# Shaping a minibinder against a bacterial addiction module toxin

The starting design was a 93-residue helical minibinder that lay across a bacterial addiction module toxin, covering part of its sheet and an adjoining helix.

Target: MYQVILEEPVQRQIRKLDPFVQKRLFRALVKLEKNPRAAGTKKLRGINDLYRLRVGDFRVLYQIEDDKLFVLVVALGHRRDIYRF

Starting binder: EWSPAELFAAALIIALRKAGVDSKIRSKLVDASQEGGDDVEKNFDKVEKEIDKLPASKKLKKKIDKVIKDMKKLYKSSNGDMQKFLKNLLKSQ

Computed backbone of the complex, before any changes:
């Protein structure tokens, strides 16, 4: 299984979100432990090792290190109009 | 899709981690960069100013300065295309 590691800035972003959204994000991230390339993931075009995971209106950007079995979560994104409410 | 700010944060994390910069310093530099929003040149400026404030050795600050200098070169060669910048960054690592 892969170890999913969230960079501190990403952790802080998640903690500011509504608890329901936090729970949904963490459930999706846990799934990366077993398969970081499962349904709902997509490799960024032309960029090896970098993937995004969709969770509702949020997107998670992560790097896979297969040799170490790490998934490094490096960014959290969402639509700007959604971010503002 | 992905904002320049979001992609810059990802690029900075990846570059600093590869250089062996610890997670606390990475977090401080990422936070500083985000004060520039989607203005990538401003993001670089904010990071450089934050490096000066770090309670770190001159040797570590020089190492981080070199990482930022190399990132700026890659960004310039990408002509403002953040995905191209990330692609080139990952190749150079």
């Amino acid at each position: 299984m892969y170890q999913v590691i969230l960079e501190e800035p990403v952790q802080r972003q998640i903690r500011k979100l509504d608890p329901f959204v936090q729970k949904r994000l963490f459930r999706a991230l846990v799934k990366l432990e077993k398969n970081p390339r499962a349904a709902g993931t997509k490799k960024l075009r032309g960029i090896n090792d970098l993937y995004r995971l969709r969770v509702g209106d949020f997107r998670v950007l992560y790097q896979i290190e297969d040799d170490k079995l790490f998934v490094l979560v490096v960014a959290l994104g969402h639509r700007r109009d959604i971010y503002r409410f | 899709e992905w904002s320049p700010a979001e992609l810059f944060a990802a690029a900075l994390i990846i570059a600093l981690r590869k250089a062996g910069v610890d997670s606390k310093i990475r977090s401080k530099l990422v936070d500083a960069s985000q004060e520039g929003g989607d203005d990538v040149e401003k993001n670089f400026d904010k990071v450089e100013k934050e490096i000066d404030k770090l309670p770190a050795s001159k040797k570590l600050k020089k190492k981080i300065d070199k990482v930022i200098k190399d990132m700026k070169k890659l960004y310039k060669s990408s002509n403002g295309d953040m995905q191209k910048f990330l692609k080139n960054l990952l190749k150079s690592q």

The binder's N-terminal loop and helix 1 rested on the target's strands, helix 2 met the target around Glu7 to Arg12, and helix 5 covered target Ile47 and Leu50. All structures and binding changes here were computed, and none was confirmed by measurement.

## Helices 1 and 2

A9K with I14H, both in helix 1, was predicted to be strongly detrimental to binding. Ile14 had packed against target Gln63, which histidine only grazed, and Lys9 merely brushed target Val74. Polar side chains may have suited this largely nonpolar face poorly.

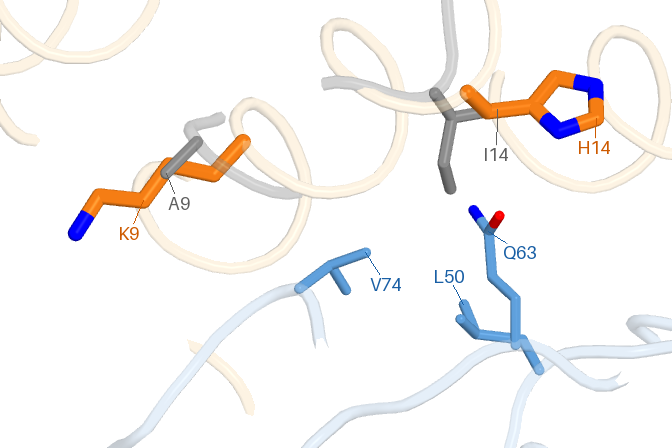
I14H and A9K near target Leu50, Gln63 and Val74, with old side chains gray, new ones orange and target residues blue. Only one of the repeated predictions is pictured each time, with dashes for its possible hydrogen bonds; the text goes by what most predictions agree on, which may be fewer bonds.

Following I14V and S27N, the complex showed severely impaired predicted binding, with no reliable pose. Valine shortened the side chain facing target Gln63. In helix 2, Ser27 had fitted against target Glu8 and Pro9 and hydrogen-bonded to Arg12, perhaps leaving little room for asparagine.

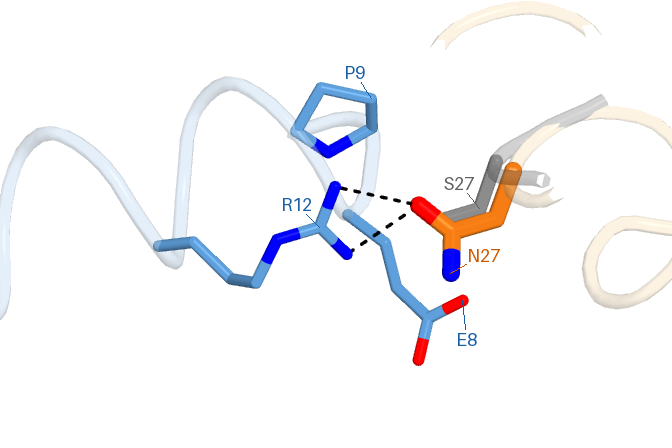
S27N with target Glu8, Pro9 and Arg12.

With S23A and R26Y in helix 2, modelled association deteriorated sharply. Ser23 had only skimmed target Glu8, but Arg26 had formed a salt bridge with target Glu7. Tyrosine offered a neutral hydrogen bond and packing instead, and Ser27 lost its bond to target Arg12.

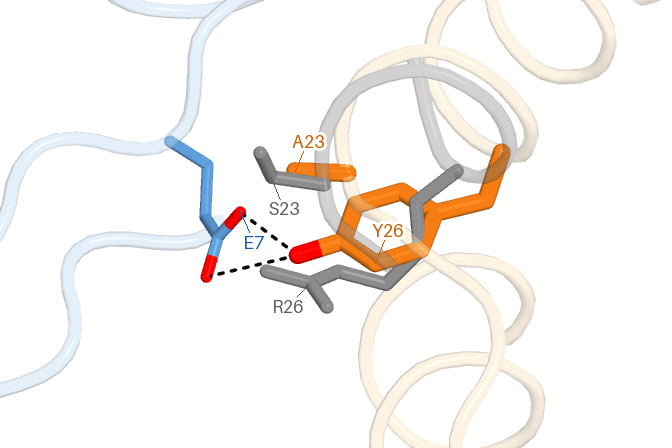
R26Y and S23A with target Glu7.

Predicted engagement also waned steeply for R26Y with V30A. The same salt bridge and Ser27 bond disappeared, Ala30 hardly reached target Pro9, and binder Ile13 left target Val74. Two poor mutants sharing R26Y suggested that the charge mattered, though neither isolated it.

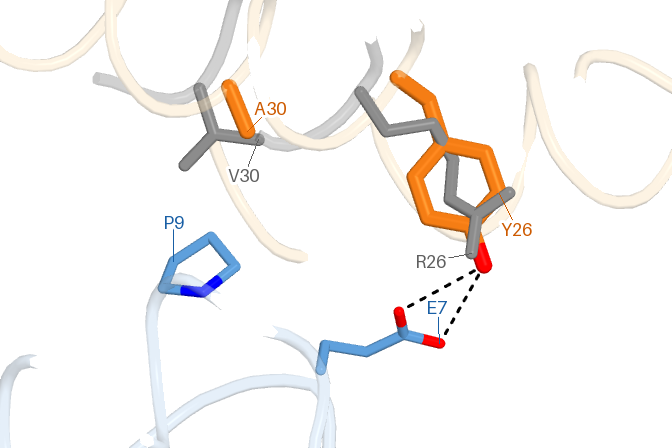
R26Y and V30A with target Glu7 and Pro9.

E6W with D31Y was likely very detrimental in the model. In helix 1, Trp6 turned a glancing contact into packing on target Arg59, Leu61, Ala75 and Ile82, but binder Trp2 lost target Val60 and Leu61. Tyr31 touched target Glu8, Pro9 and Arg12 while giving up aspartate's salt bridge to Arg12. The added bulk apparently disrupted existing contacts.

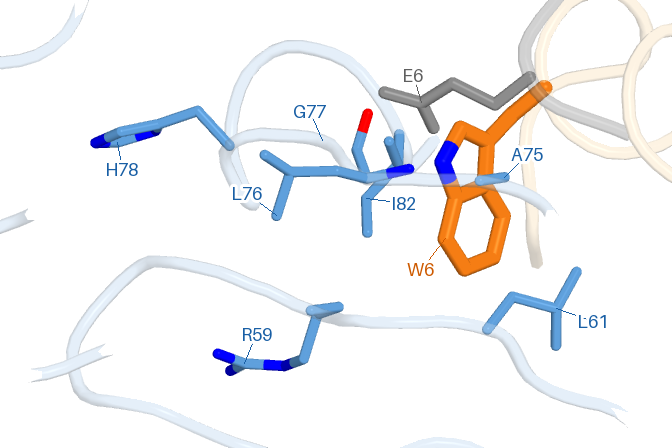
E6W with target Arg59, Leu61, Ala75 and Ile82.

After E6S and I64L, computed binding was impaired. Ser6 stayed marginal, and position 64, in helix 4, made no steady target contact either way. Binder Arg17 switched its salt bridge from target Glu65 to Glu7, but the contacts offered no clear explanation.

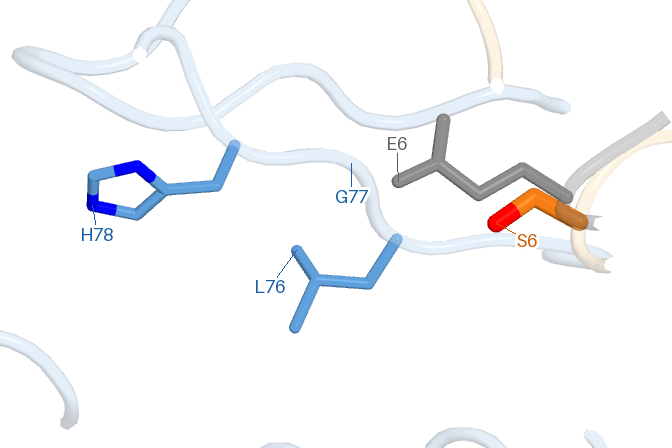
E6S with target Leu76, Gly77 and His78.

With L7I and V30P, predicted association deteriorated drastically, and no dependable pose emerged. Leu7 in helix 1 had only grazed target Leu61, whereas Val30 had packed on target Pro9. Proline lacks a backbone amide hydrogen and may have distorted helix 2.

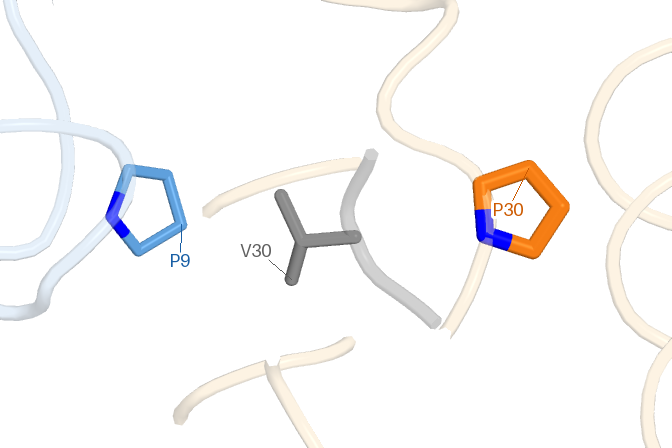
V30P, overlaid on the working design's pose, with target Pro9.

Modelled engagement waned for the S23T, K24R mutant. Both helix 2 residues had lightly touched target Glu8. Thr23 brushed Glu7 instead and Arg24 had no steady partner, small shifts that did not explain the decline.

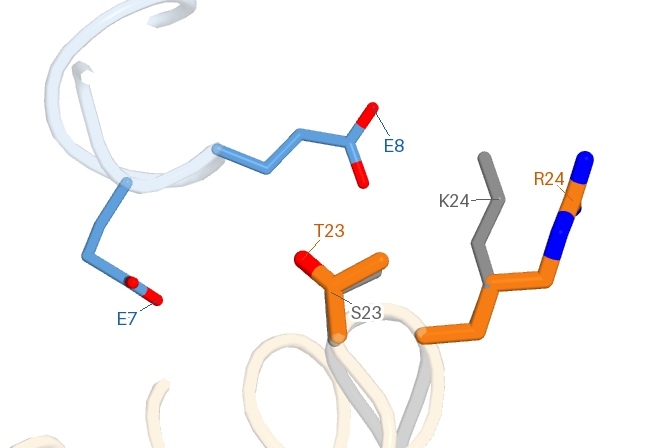
S23T and K24R with target Glu7 and Glu8.

## The N-terminal loop and the target's strands

E1D with W2F was predicted to be beneficial relative to the starting design. Glu1 had lacked a steady partner, whereas Asp1 formed a salt bridge with target Arg52 and a backbone hydrogen bond to Arg59. Phe2 kept tryptophan's packing on target Arg59, Val60 and Leu61, exchanging Gly77 for Arg52. An acid beside a compact ring plausibly suited this patch of arginines and nonpolar residues. This mutant became the working design.

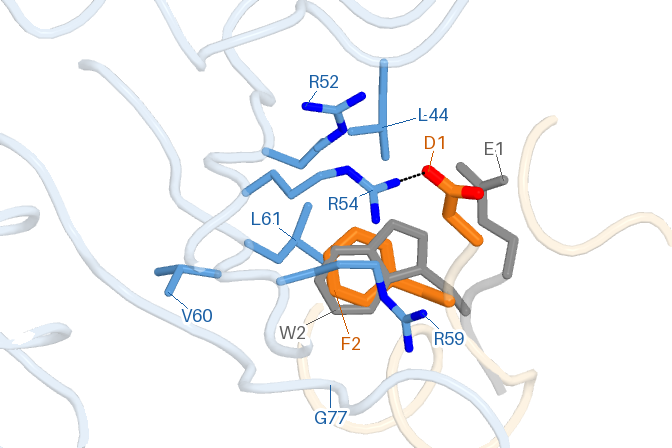
W2F and E1D with target Arg52, Arg59, Val60, Leu61 and Gly77.

Following D1L and A10V, predicted binding was greatly impaired. Leu1 lost all of aspartate's contacts, and Phe2 slipped off target Arg52 and Val60. Val10 in helix 1 still packed on target Val74, so the loosened loop was the more visible explanation.

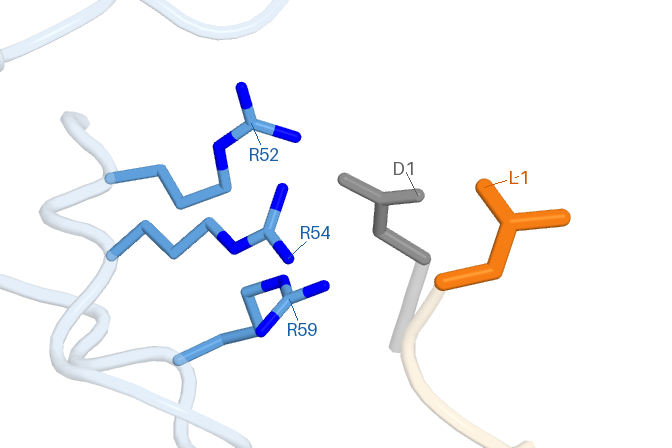
D1L with target Arg52, Arg54 and Arg59.

With R17H and K87R, association seemed to hold in the model. His17 in helix 1 preserved packing on target Phe70 and Leu72, and Arg87 in helix 5 lay against target Gly46 and Ile47, as lysine had. The working design stayed unchanged.

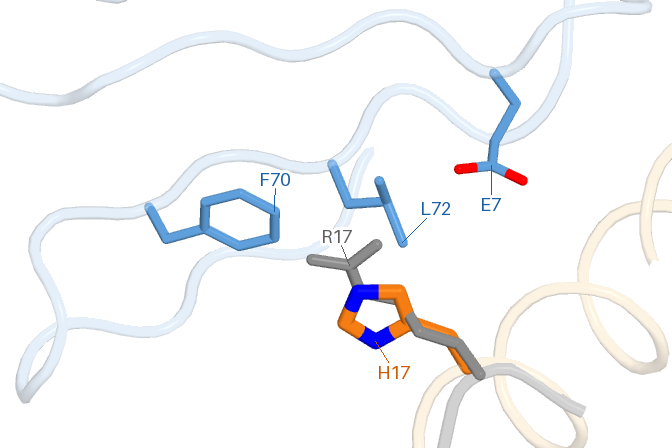
R17H with target Glu7, Phe70 and Leu72.

Computed engagement fell steeply for F2Q with I13D, which had no credible pose. Both mutations made packing residues polar. Ile13 in helix 1 had touched target Val74 and Glu7, so aspartate may also have met charge repulsion.

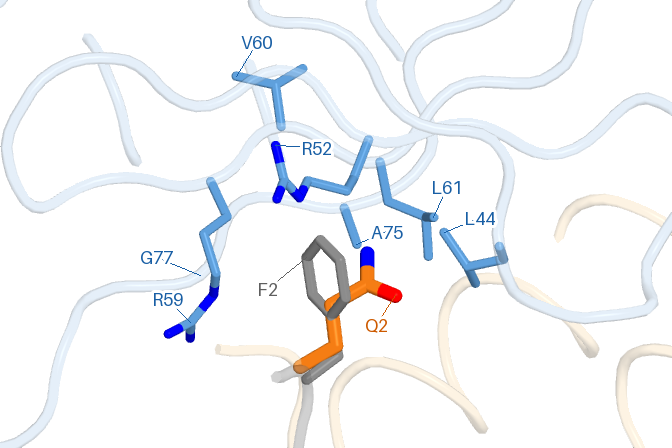
F2Q, overlaid on the working design's pose, with target Arg52, Arg59, Val60 and Leu61.

## Helix 5 and the strand-facing side chains

E6L with L90I was likely neutral for predicted binding and was not kept. Position 6 traded a salt bridge with target Arg59 for packing on Phe85, one of several new contacts with the target's tail. In helix 5, Ile90 kept target Leu50 but lost Ile47. Gains and losses may have cancelled.

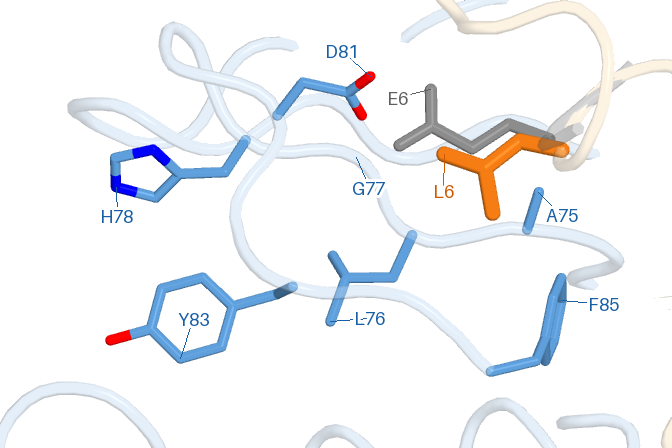
E6L with target Leu76, His78, Tyr83 and Phe85.

After F2W and V30Y, the modelled complex showed much poorer binding. Restoring tryptophan cost the packing on target Arg52, while Tyr30 kept target Pro9 and added a hydrogen bond to Gln13. Either larger ring could have fitted badly.

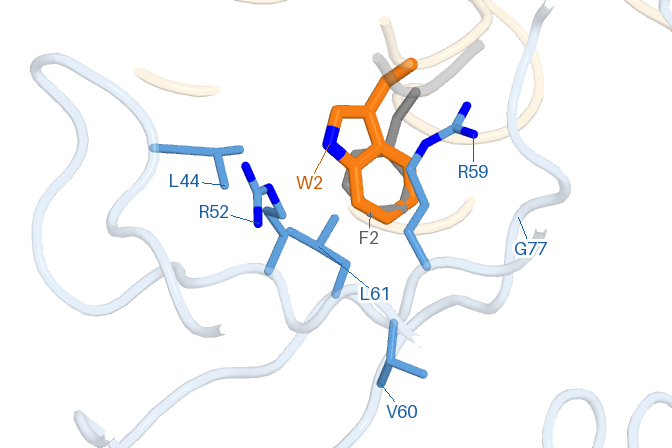
F2W with target Arg52, Arg59, Val60 and Leu61.

With F2L and L90A, predicted association deteriorated greatly. Leu2 lost target Arg52 and Val60, and binder positions 90 and 86 both lost target Leu50. The smaller side chains probably left two patches underfilled.

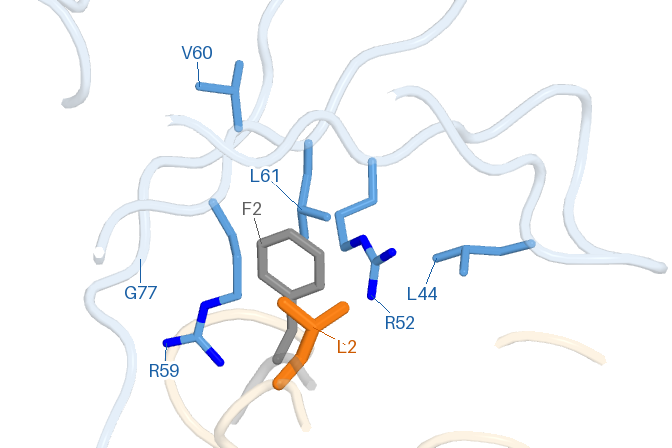
F2L with target Arg52, Arg59, Val60 and Leu61.

Computed engagement persisted essentially unchanged for R17F with L86M, which was not carried forward. Phe17 covered target Phe70 and Leu72 as arginine had, suggesting that charge was dispensable there. In helix 5, Met86 only skimmed target Ile47 and Leu50, where leucine had packed on Leu50.

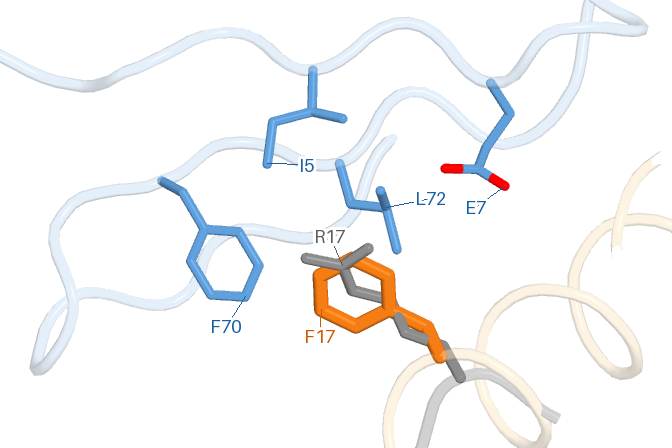
R17F with target Phe70 and Leu72.

R17F with L90P was predicted to be detrimental. Phe17 packed as before, but Pro90 lost target Ile47 and Leu50. Since the preceding mutant tolerated R17F, the proline was the likelier cause, through lost packing or a disturbed helix.

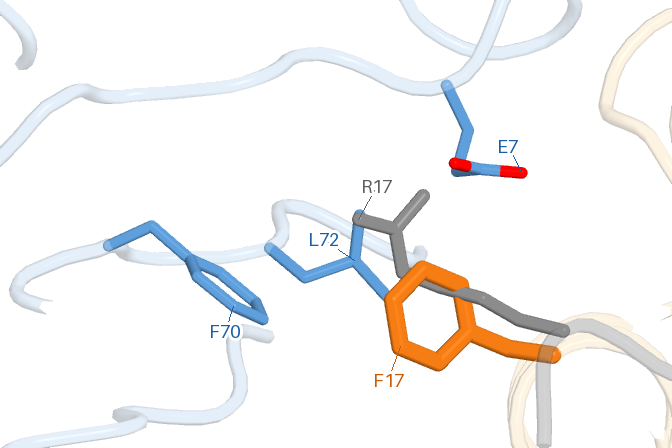
R17F with target Glu7, Phe70 and Leu72.

Following I13L and L90M, the complex showed improved predicted binding. Leu13 retained target Glu7 and Val74, and binder Ile14 gained Val74, although Arg17 left target Phe70. Met90 kept target Ile47 and Leu50 and also reached Gln63, plausibly thanks to its longer, flexible chain. Neither mutation was tested alone, and both entered the working design.

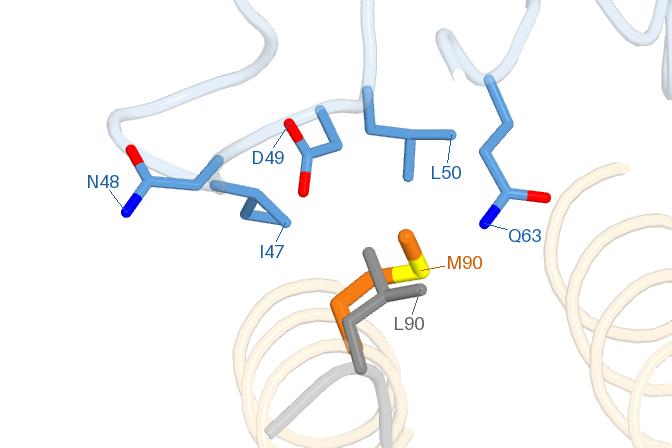
L90M with target Ile47, Leu50 and Gln63.

With R17L and K87Y, modelled association deteriorated. Leu17 lost a salt bridge to target Glu65 and scarcely reached Leu72, while Tyr87 still packed on target Ile47. Because histidine and phenylalanine had been tolerated at 17, lost packing seemed a better explanation than lost charge, though Tyr87 could have contributed.

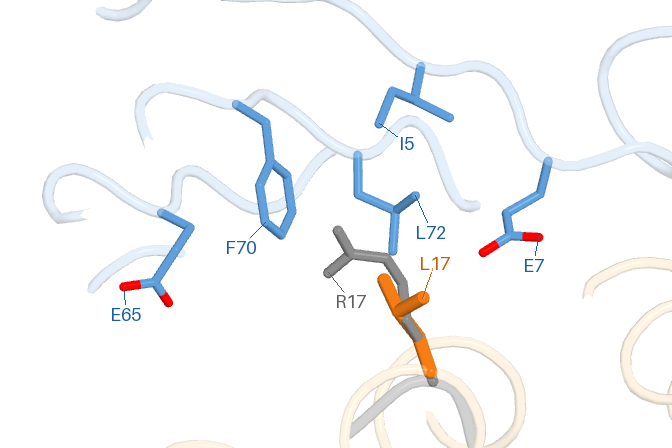
R17L with target Glu65, Phe70 and Leu72.

## The whole interface

The best design carried E1D, W2F, I13L and L90M. It had a confidently modelled interface and was predicted to bind better than the start.

Final binder: DFSPAELFAAALLIALRKAGVDSKIRSKLVDASQEGGDDVEKNFDKVEKEIDKLPASKKLKKKIDKVIKDMKKLYKSSNGDMQKFLKNLMKSQ

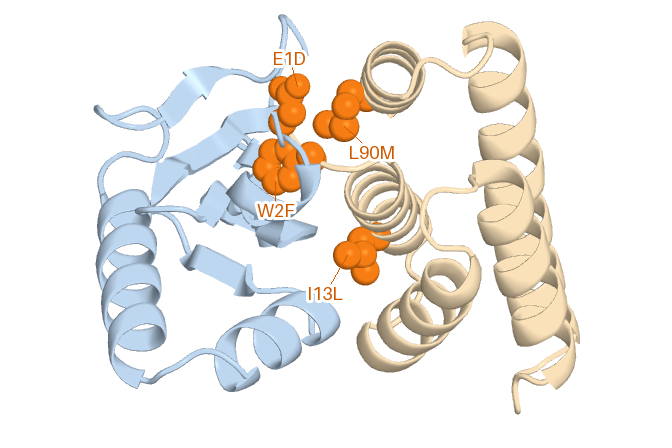
The final complex, with the target pale blue, the binder pale orange and side chains differing from the start as orange spheres.

Although mutations always came in pairs, the predictions favored a consistent pattern. On the target's strands, they favored binder Asp1 beside Arg59 and a phenylalanine at position 2 spanning Arg52, Arg59, Val60 and Leu61. Helix 1 did best with nonpolar Ala10, Leu13 and Ile14 around target Val74, and with arginine or a ring at 17 covering target Leu72.

In helix 2, the favored designs kept Arg26 opposite target Glu7, Asp31 opposite target Arg12, and compact Ser27 and Val30 against target Pro9. In helix 5, they covered target Ile47 and Leu50 with Leu86 and a long hydrophobic residue such as Met90. The predictions argued against helical prolines, polar or undersized replacements at the main packing positions, and tyrosines in place of helix 2's salt bridges, even when those added contacts.